The target is a DUF4352 domain-containing protein from Paludibaculum.

Target sequence: MKWWLLAFITLASLFLCAAQDQRKQKGALLNVVECKAVRHEDSILLDAKLRNDGEDTIKNVVLTIYFVGPGKKVVATRKTDIDATDIEPGGEAEISLETPFPARTIALRFETRTRMERWIDLKNDGPFPIE

Starting minibinder: DIEYEIEEYPEEKKFVVKISKKYKFKSSREIREFVRKELKKEISFPRWVIIPKKDYILVIVYYD

Predicted structure:
């Protein structure tokens, strides 16, 4: 048997496994209903409100903040836990965060997942300008 | 007077505060100012999570 056929089969299998390993939190949908990001000296003051627009209670949310520069280039990333409790369907969570201002940042973009690395669909994920 | 409970979780560097909804706060800033005053700590609280529940307001505040 030709060895490059084994390599092709292996590569195709890895691609399929990667696609099947993409885990999504079923019934989970968050919506960024408000976001205000303001530069204060060497910091960004972020106030955001997330609403659970999904069907199920969401637990253990991890918010990833992408700091976006000119040309939509990500210049820094920060992860933060925002859930030490449950967010019920229709419920809201307000986050207030003071974080250092990364150089060249002009906007923020968000991503959400569970602590168990399951993606949570996120509406209105940005970009949000820094004012 | 505003009724509340405070619990500290030092391993997670946070305070969990449950505040009665009998008093009507005007804004999230007012809630944060109240909690900051009641904690009586002269340290930074750079991250807050506020979740209104049915009977109380849940405030999670992290320190350094």
């Amino acid at each position: 048997m030709k060895w490059w056929l084994l390599a092709f089969i292996t590569l195709a299998s890895l691609f399929l496994c990667a696609a099947q390993d993409q885990r999504k939190q079923k019934g989970a949908l968050l919506n960024v209903v408000e976001c205000k990001a303001v530069r204060h000296e060497d910091s960004i003051l972020l106030d955001a409100k997330l609403r659970n627009d999904g069907e199920d209670t969401i637990k253990n949310v991890v918010l990833t903040i992408y700091f976006v520069g000119p040309g939509k280039k990500v210049v820094a990333t920060r992860k933060t836990d925002i859930d030490a409790t449950d967010i019920e369907p229709g419920g809201e969570a307000e986050i207030s965060l003071e974080t250092p201002f990364p150089a060249r940042t002009i906007a923020l973009r968000f991503e959400t997942r569970t602590r168990m690395e399951r993606w949570i669909d996120l509406k209105n994920d940005g970009p949000f300008p820094i004012e | 007077d505003i009724e509340y409970e405070i619990e500290e979780y030092p391993e997670e560097k946070k305070f969990v505060v449950k505040i009665s909804k009998k008093y009507k706060f005007k804004s999230s800033r007012e809630i944060r100012e109240f909690v900051r005053k009641e904690l009586k700590k002269e340290i930074s609280f750079p991250r807050w999570v506020i979740i209104p529940k049915k009977d109380y307001i849940l405030v999670i505040v992290y320190y350094d």

All structures and binding outcomes here come from computed predictions, with nothing measured.

## Trial 1: Helix and third strand

Q: What does R32→D/I51→L do to the starting design?

A: It ranks far lower, and no reliable binding arrangement emerges. The binder's helical R32 originally forms a salt bridge with target D47 and lies against target S96, while I51, in its third strand, rests on target T85 and A93. Aspartate could repel D47, and leucine may fit differently, but the two effects cannot be separated here. The starting design remains the baseline.

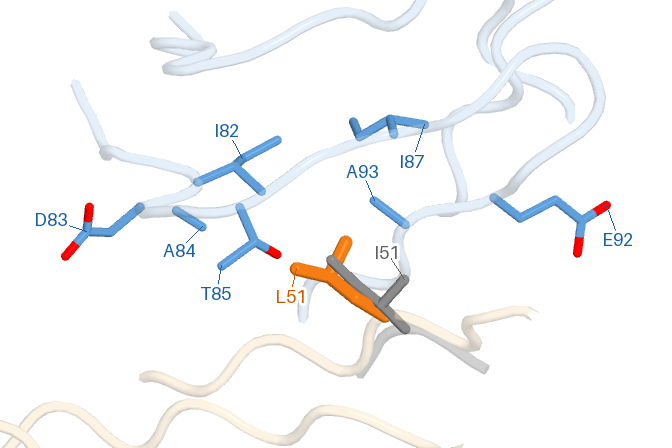
I51→L near target T85 and A93, with the old side chain gray, the new one orange and target residues blue. In every panel, a dashed line is a polar contact in that particular model; a bond that most other predictions lack is treated as absent in the text.

## Trial 2: Two aromatics

Q: How does the binder fare with Y4→F/W48→F?

A: Predicted binding is weaker. Position 4, in the first strand, has no lasting target contact either way. In the third strand, F48 keeps the backbone hydrogen bond to target S96 but loses tryptophan's packing against it. The smaller ring may cover too little surface, though Y4→F could also contribute.

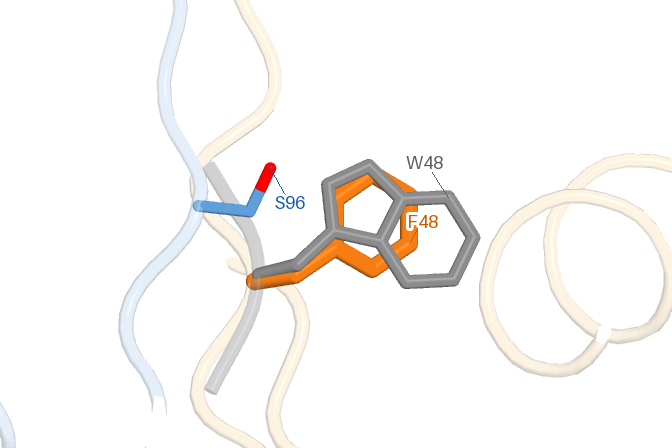
W48→F beside target S96.

## Trial 3: Two lysines

Q: What follows from K14→R/K53→E?

A: The pair is predicted to be very harmful, leaving the binder's placement uncertain. Its second-strand K14 only grazes target A84, whereas loop residue K53 hydrogen-bonds to the backbone of target D86. Glutamate's side chain cannot donate such a bond and would bring negative charge to an acidic loop, a plausible but unisolated cause.

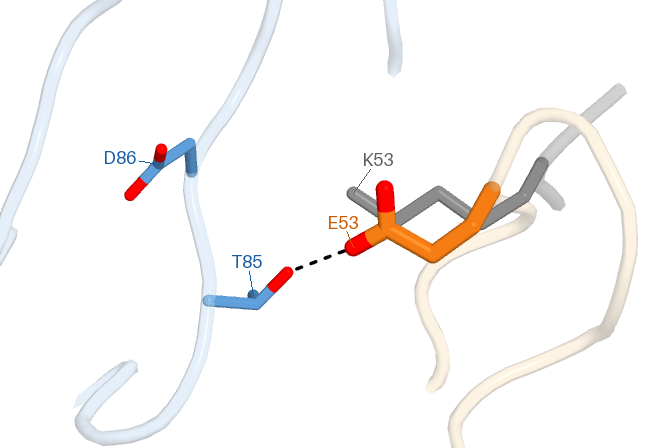
K53→E near target T85 and D86.

## Trial 4: An arginine and two prolines

Q: Where does R32→E/P46→V/P52→E rank?

A: Far lower, with no dependable model of the complex. In the baseline, the binder's P46 makes a backbone hydrogen bond with target E98, and P52 brushes target E92. The new glutamates could face repulsion from target D47 and E92, while removing both prolines may loosen the ends of the third strand.

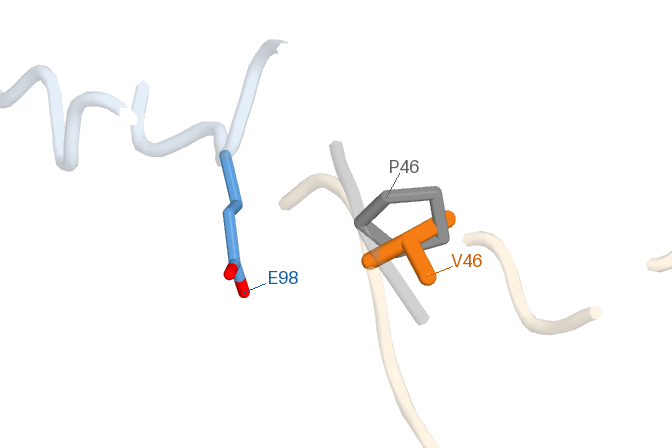
P46→V beside target E98.

## Trial 5: Along the third strand

Q: What happens with W48→S/I51→Y?

A: Predicted binding is much weaker, and the binder finds no clear seat. Serine offers little to replace W48's packing on target S96. Tyrosine may be too bulky where I51 meets target T85 and A93. Either could be responsible.

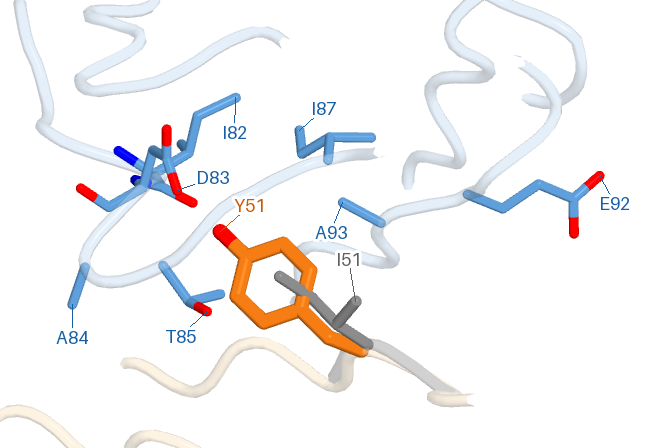
I51→Y, overlaid on the earlier design's pose, near target T85 and A93.

## Trial 6: Three aliphatic residues

Q: What is the effect of L39→I/I43→L/I60→T?

A: The combination is predicted to be beneficial and becomes the baseline. Binder positions 39, in the helix, and 43, in a loop, make no persistent target contact before or after. In the fourth strand, T60 gives up I60's packing on target A84. The contacts don't explain the gain, and no single swap can take the credit.

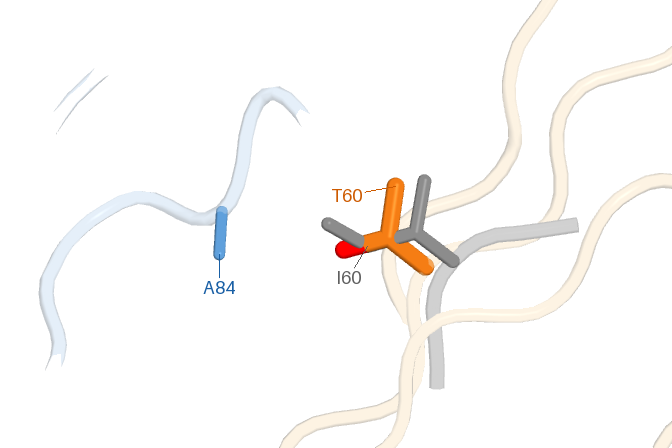
I60→T near target A84.

## Trial 7: Position 50

Q: How does I50→F compare with the new baseline?

A: It ranks much lower. The binder's F50 keeps the third strand's backbone hydrogen bond to target E94 and adds packing against that residue, while binder Y62 gains a hydrogen bond to target D83. However, binder R32 stops packing on target S96. The ring may disturb its neighbors, and added contacts evidently need not mean a better design.

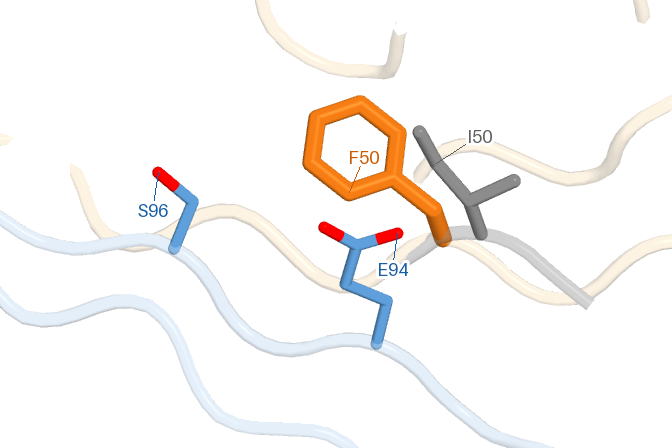
I50→F beside target E94 and S96.

## Trial 8: Loop charges and a ring

Q: What does K41→D/F45→R/W48→F bring?

A: It is expected to hurt badly. Binder loop position 41 forms no stable target contact either way. F45 packs on target E98, whereas R45 lies against target P100 and puts its positive charge near target R78, suggesting repulsion. F48 retains both its backbone bond and its packing with target S96, so lost contact there cannot explain this result.

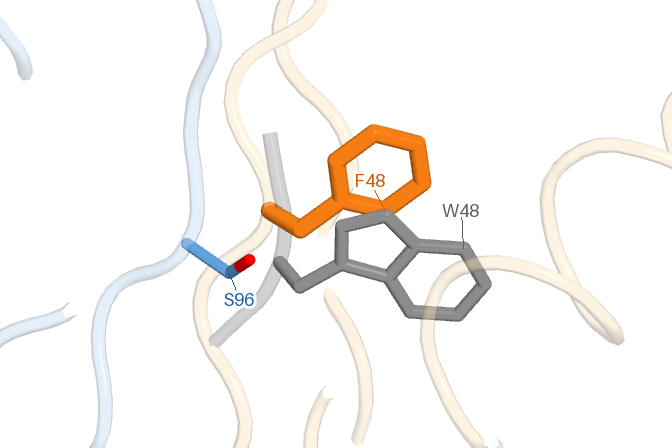
W48→F next to target S96.

## Trial 9: A loop and the C-terminus

Q: How does K41→R/D64→N turn out?

A: Predicted binding is stronger, and both swaps join the baseline. Neither binder position engages the target consistently, before or after. Removing a negative charge might suit this acidic target surface, but no direct contact supports that idea, and the swaps are not tested separately.

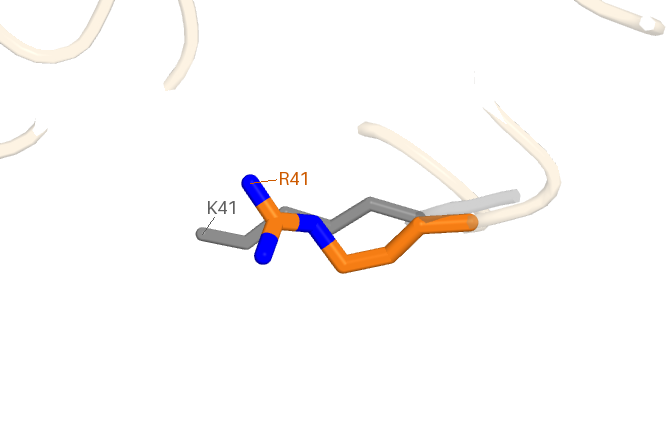
K41→R, with no target residue close enough to draw.

## Trial 10: Helix and loop

Q: What comes of S28→A/F45→T?

A: The pair is predicted to be strongly deleterious. The binder's helical S28 hydrogen-bonds to target E94, while alanine, lacking a hydroxyl, just skims it. Loop position 45 has no regular target contact in either this baseline or the variant. Binder V49 also loses its packing on target A84. The missing hydrogen bond is a likely contributor, though F45→T may matter too.

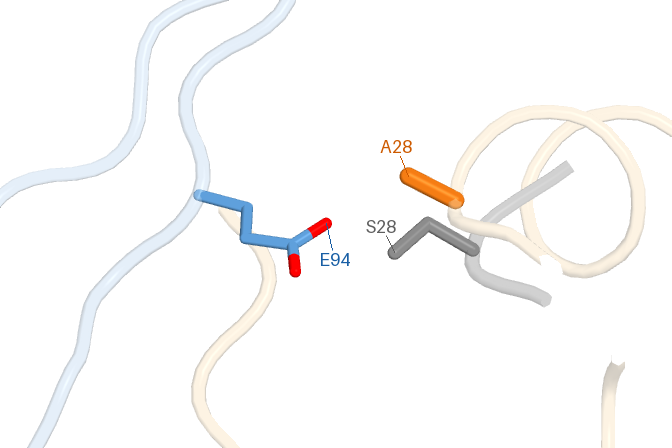
S28→A beside target E94.

## Trial 11: Position 49

Q: What does one extra carbon do in V49→I?

A: The design ranks far lower. In the binder's third strand, V49 packs on target I82 and A84, but isoleucine keeps only I82. Binder Y62 also loses its hydrogen bond to the backbone of target D83. The space seems sized for valine, with anything longer perhaps nudging the target loop away.

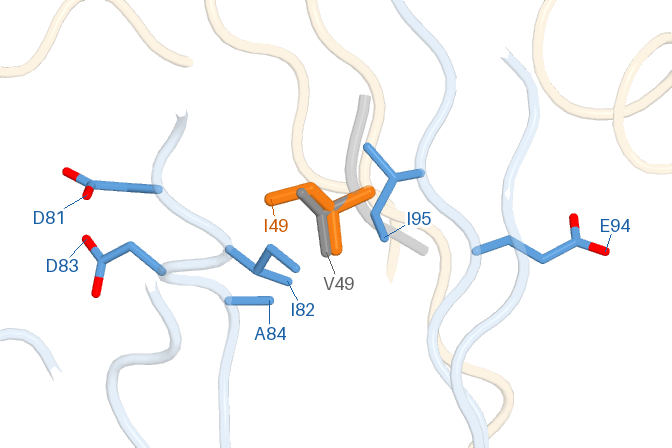
V49→I near target I82, D83 and A84.

## Trial 12: Position 50 again

Q: And a small polar side chain, I50→S?

A: This is expected to hurt. The binder's backbone bond to target E94 survives, so the contacts offer no explanation. Since phenylalanine also ranks lower here, isoleucine may matter for its shape: it is hydrophobic and branched at the beta carbon, which suits a strand.

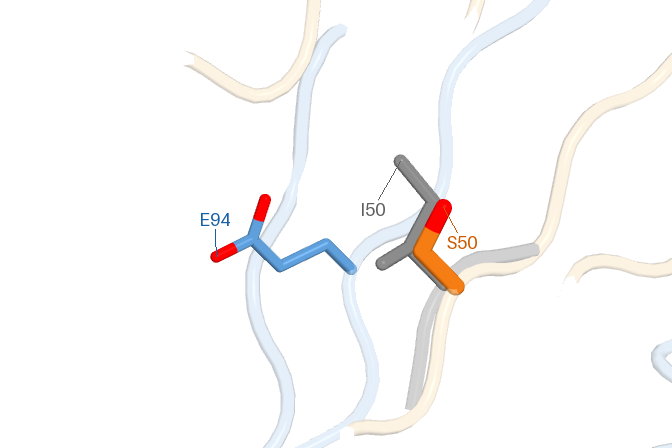
I50→S beside target E94.

## Trial 13: Position 52

Q: How does P52→L fare?

A: Predicted binding is far weaker. Both residues, at the end of the binder's third strand, make only glancing contact with target E92. Elsewhere, binder T60 gains packing and a hydrogen bond with target D83, while V49 loses target A84. Proline's rigid backbone may help hold the strand in position.

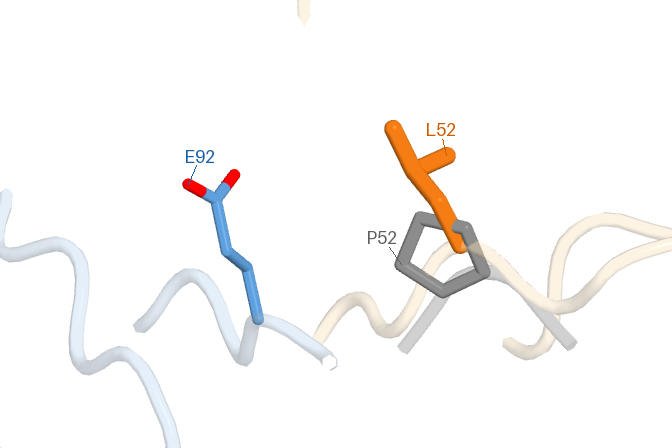
P52→L near target E92.

## Trial 14: The first strand

Q: What does I6→L change?

A: It is predicted to be helpful and is carried into the baseline. Neither residue makes sustained contact with the target. Leucine may improve packing within the binder, but the interface contacts do not reveal the reason.

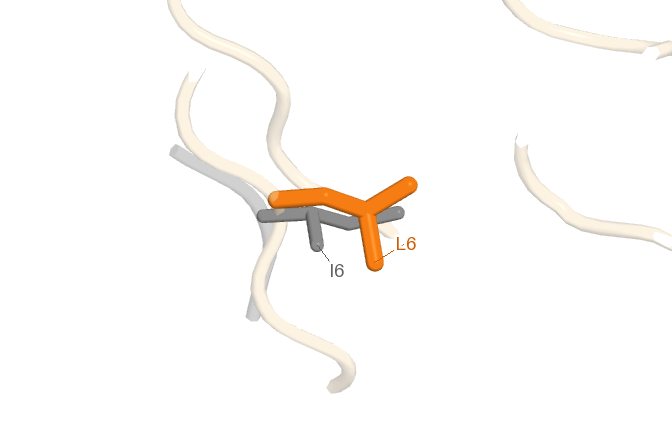
I6→L, with no target residue near enough to show.

## Trial 15: Three positions together

Q: What is the result of S28→N/R47→M/I51→P?

A: It ranks far lower, and the binder sits differently on the target. N28 trades serine's hydrogen bond to target E94 for a light touch on target S96. Binder R47 forms a salt bridge with target D81 and packs on target I82 and L97, whereas uncharged M47 lies against target R78, L97 and T99. P51 loses isoleucine's packing on target A84 and A93 and only grazes target D83. With so much disrupted, no swap can be singled out.

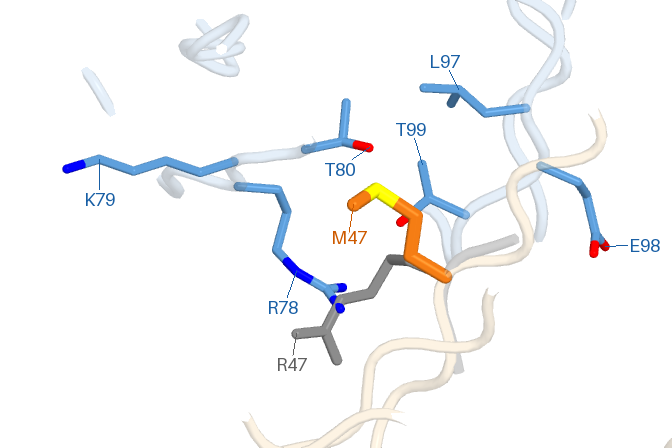
R47→M near target R78, L97 and T99, with the old binder overlaid on the new pose.

## Trial 16: Position 51

Q: What does I51→L do by itself?

A: It is predicted to be very harmful. The binder's L51 keeps target A93 but shifts from target A84 to T85, and binder V49 loses A84 too. Binder R47 leaves target D81 and I82, hydrogen-bonding to target T80 and approaching the positive charge of target R78. New packing between binder F45 and target P100 does not compensate. Leucine has the same atoms as isoleucine, so branching appears to matter, consistent with the poor showing of the tyrosine and proline variants.

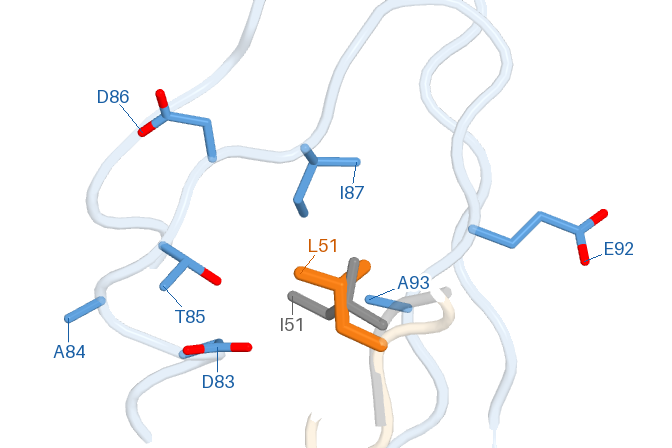
I51→L near target A84, T85 and A93.

## Trial 17: The N-terminus

Q: How does D1→G compare?

A: Predicted binding is weaker. The binder's first residue has no enduring target contact in either form, yet its R47 loses the salt bridge to target D81. That loss may account for the drop, although the link to position 1 is unclear.

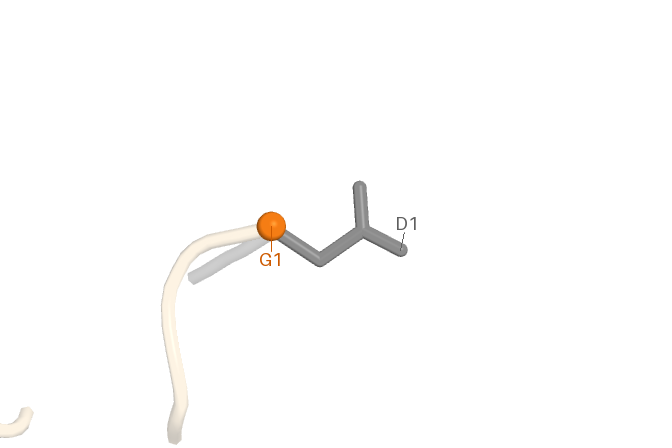
D1→G, with no target residue within drawing range.

## Trial 18: Second and third strands

Q: Where does S20→G/W48→F land?

A: Much lower in the ranking. Binder position 20 holds no regular target contact, though glycine could loosen the second strand. F48 keeps its backbone bond to target S96 but loses the packing. Binder F45 gains contact with target E98, T99 and P100, while binder R47 loses target D81 and I82, and V49 loses target A84. Every variant replacing W48 ranks lower, but always alongside another swap.

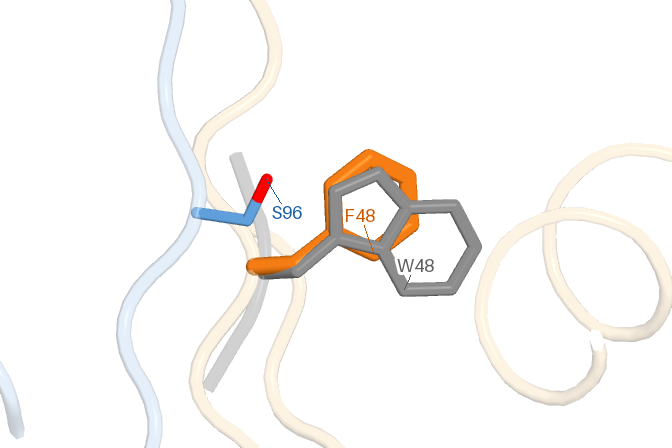
W48→F alongside target S96.

## What the target wants

The best design is the one from trial 14. It carries I6→L/L39→I/K41→R/I43→L/I60→T/D64→N and ranks far higher than the start, with a confidently modelled interface.

Final sequence: DIEYELEEYPEEKKFVVKISKKYKFKSSREIREFVRKEIKRELSFPRWVIIPKKDYILVTVYYN

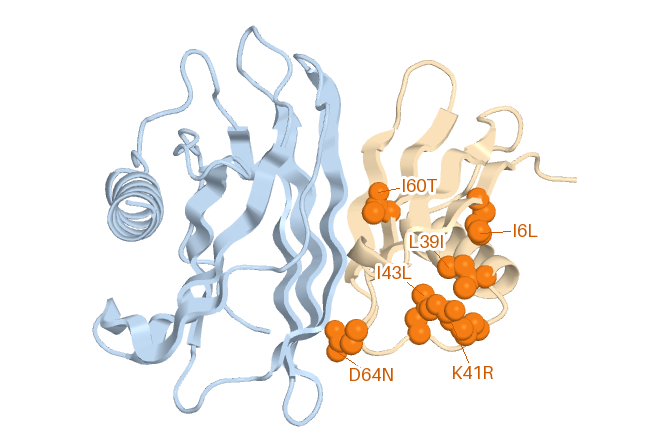
The whole final complex, with the target pale blue, the binder pale orange and side chains that differ from the start as orange spheres.

The predictions favor a binder strand paired with the target's strand, through backbone hydrogen bonds from W48 to target S96 and from I50 to target E94. Side-chain shape seems critical along it: compact valine at 49 against target I82 and A84, isoleucine at 50, isoleucine at 51 against target A84 and A93, and proline at 52. A broad tryptophan at 48 also appears preferred, on less direct evidence.

Around that strand, the predictions favor hydrogen-bond donors and positive charges. Binder S28 bonds to target E94, R32 to target S96, K53 to the backbone of target D86, and Y62 to target D83 while packing on I82. Binder R47 forms a salt bridge with target D81 and lies against target I82 and L97.

The models argue against reshaping positions 49 to 52, even conservatively. Acids at 32 or 53 and a positive charge near target R78 also look unfavorable, though these appear only in combined swaps. All the predicted gains come from swaps that leave the pairing strand intact, at positions that end up without lasting target contact.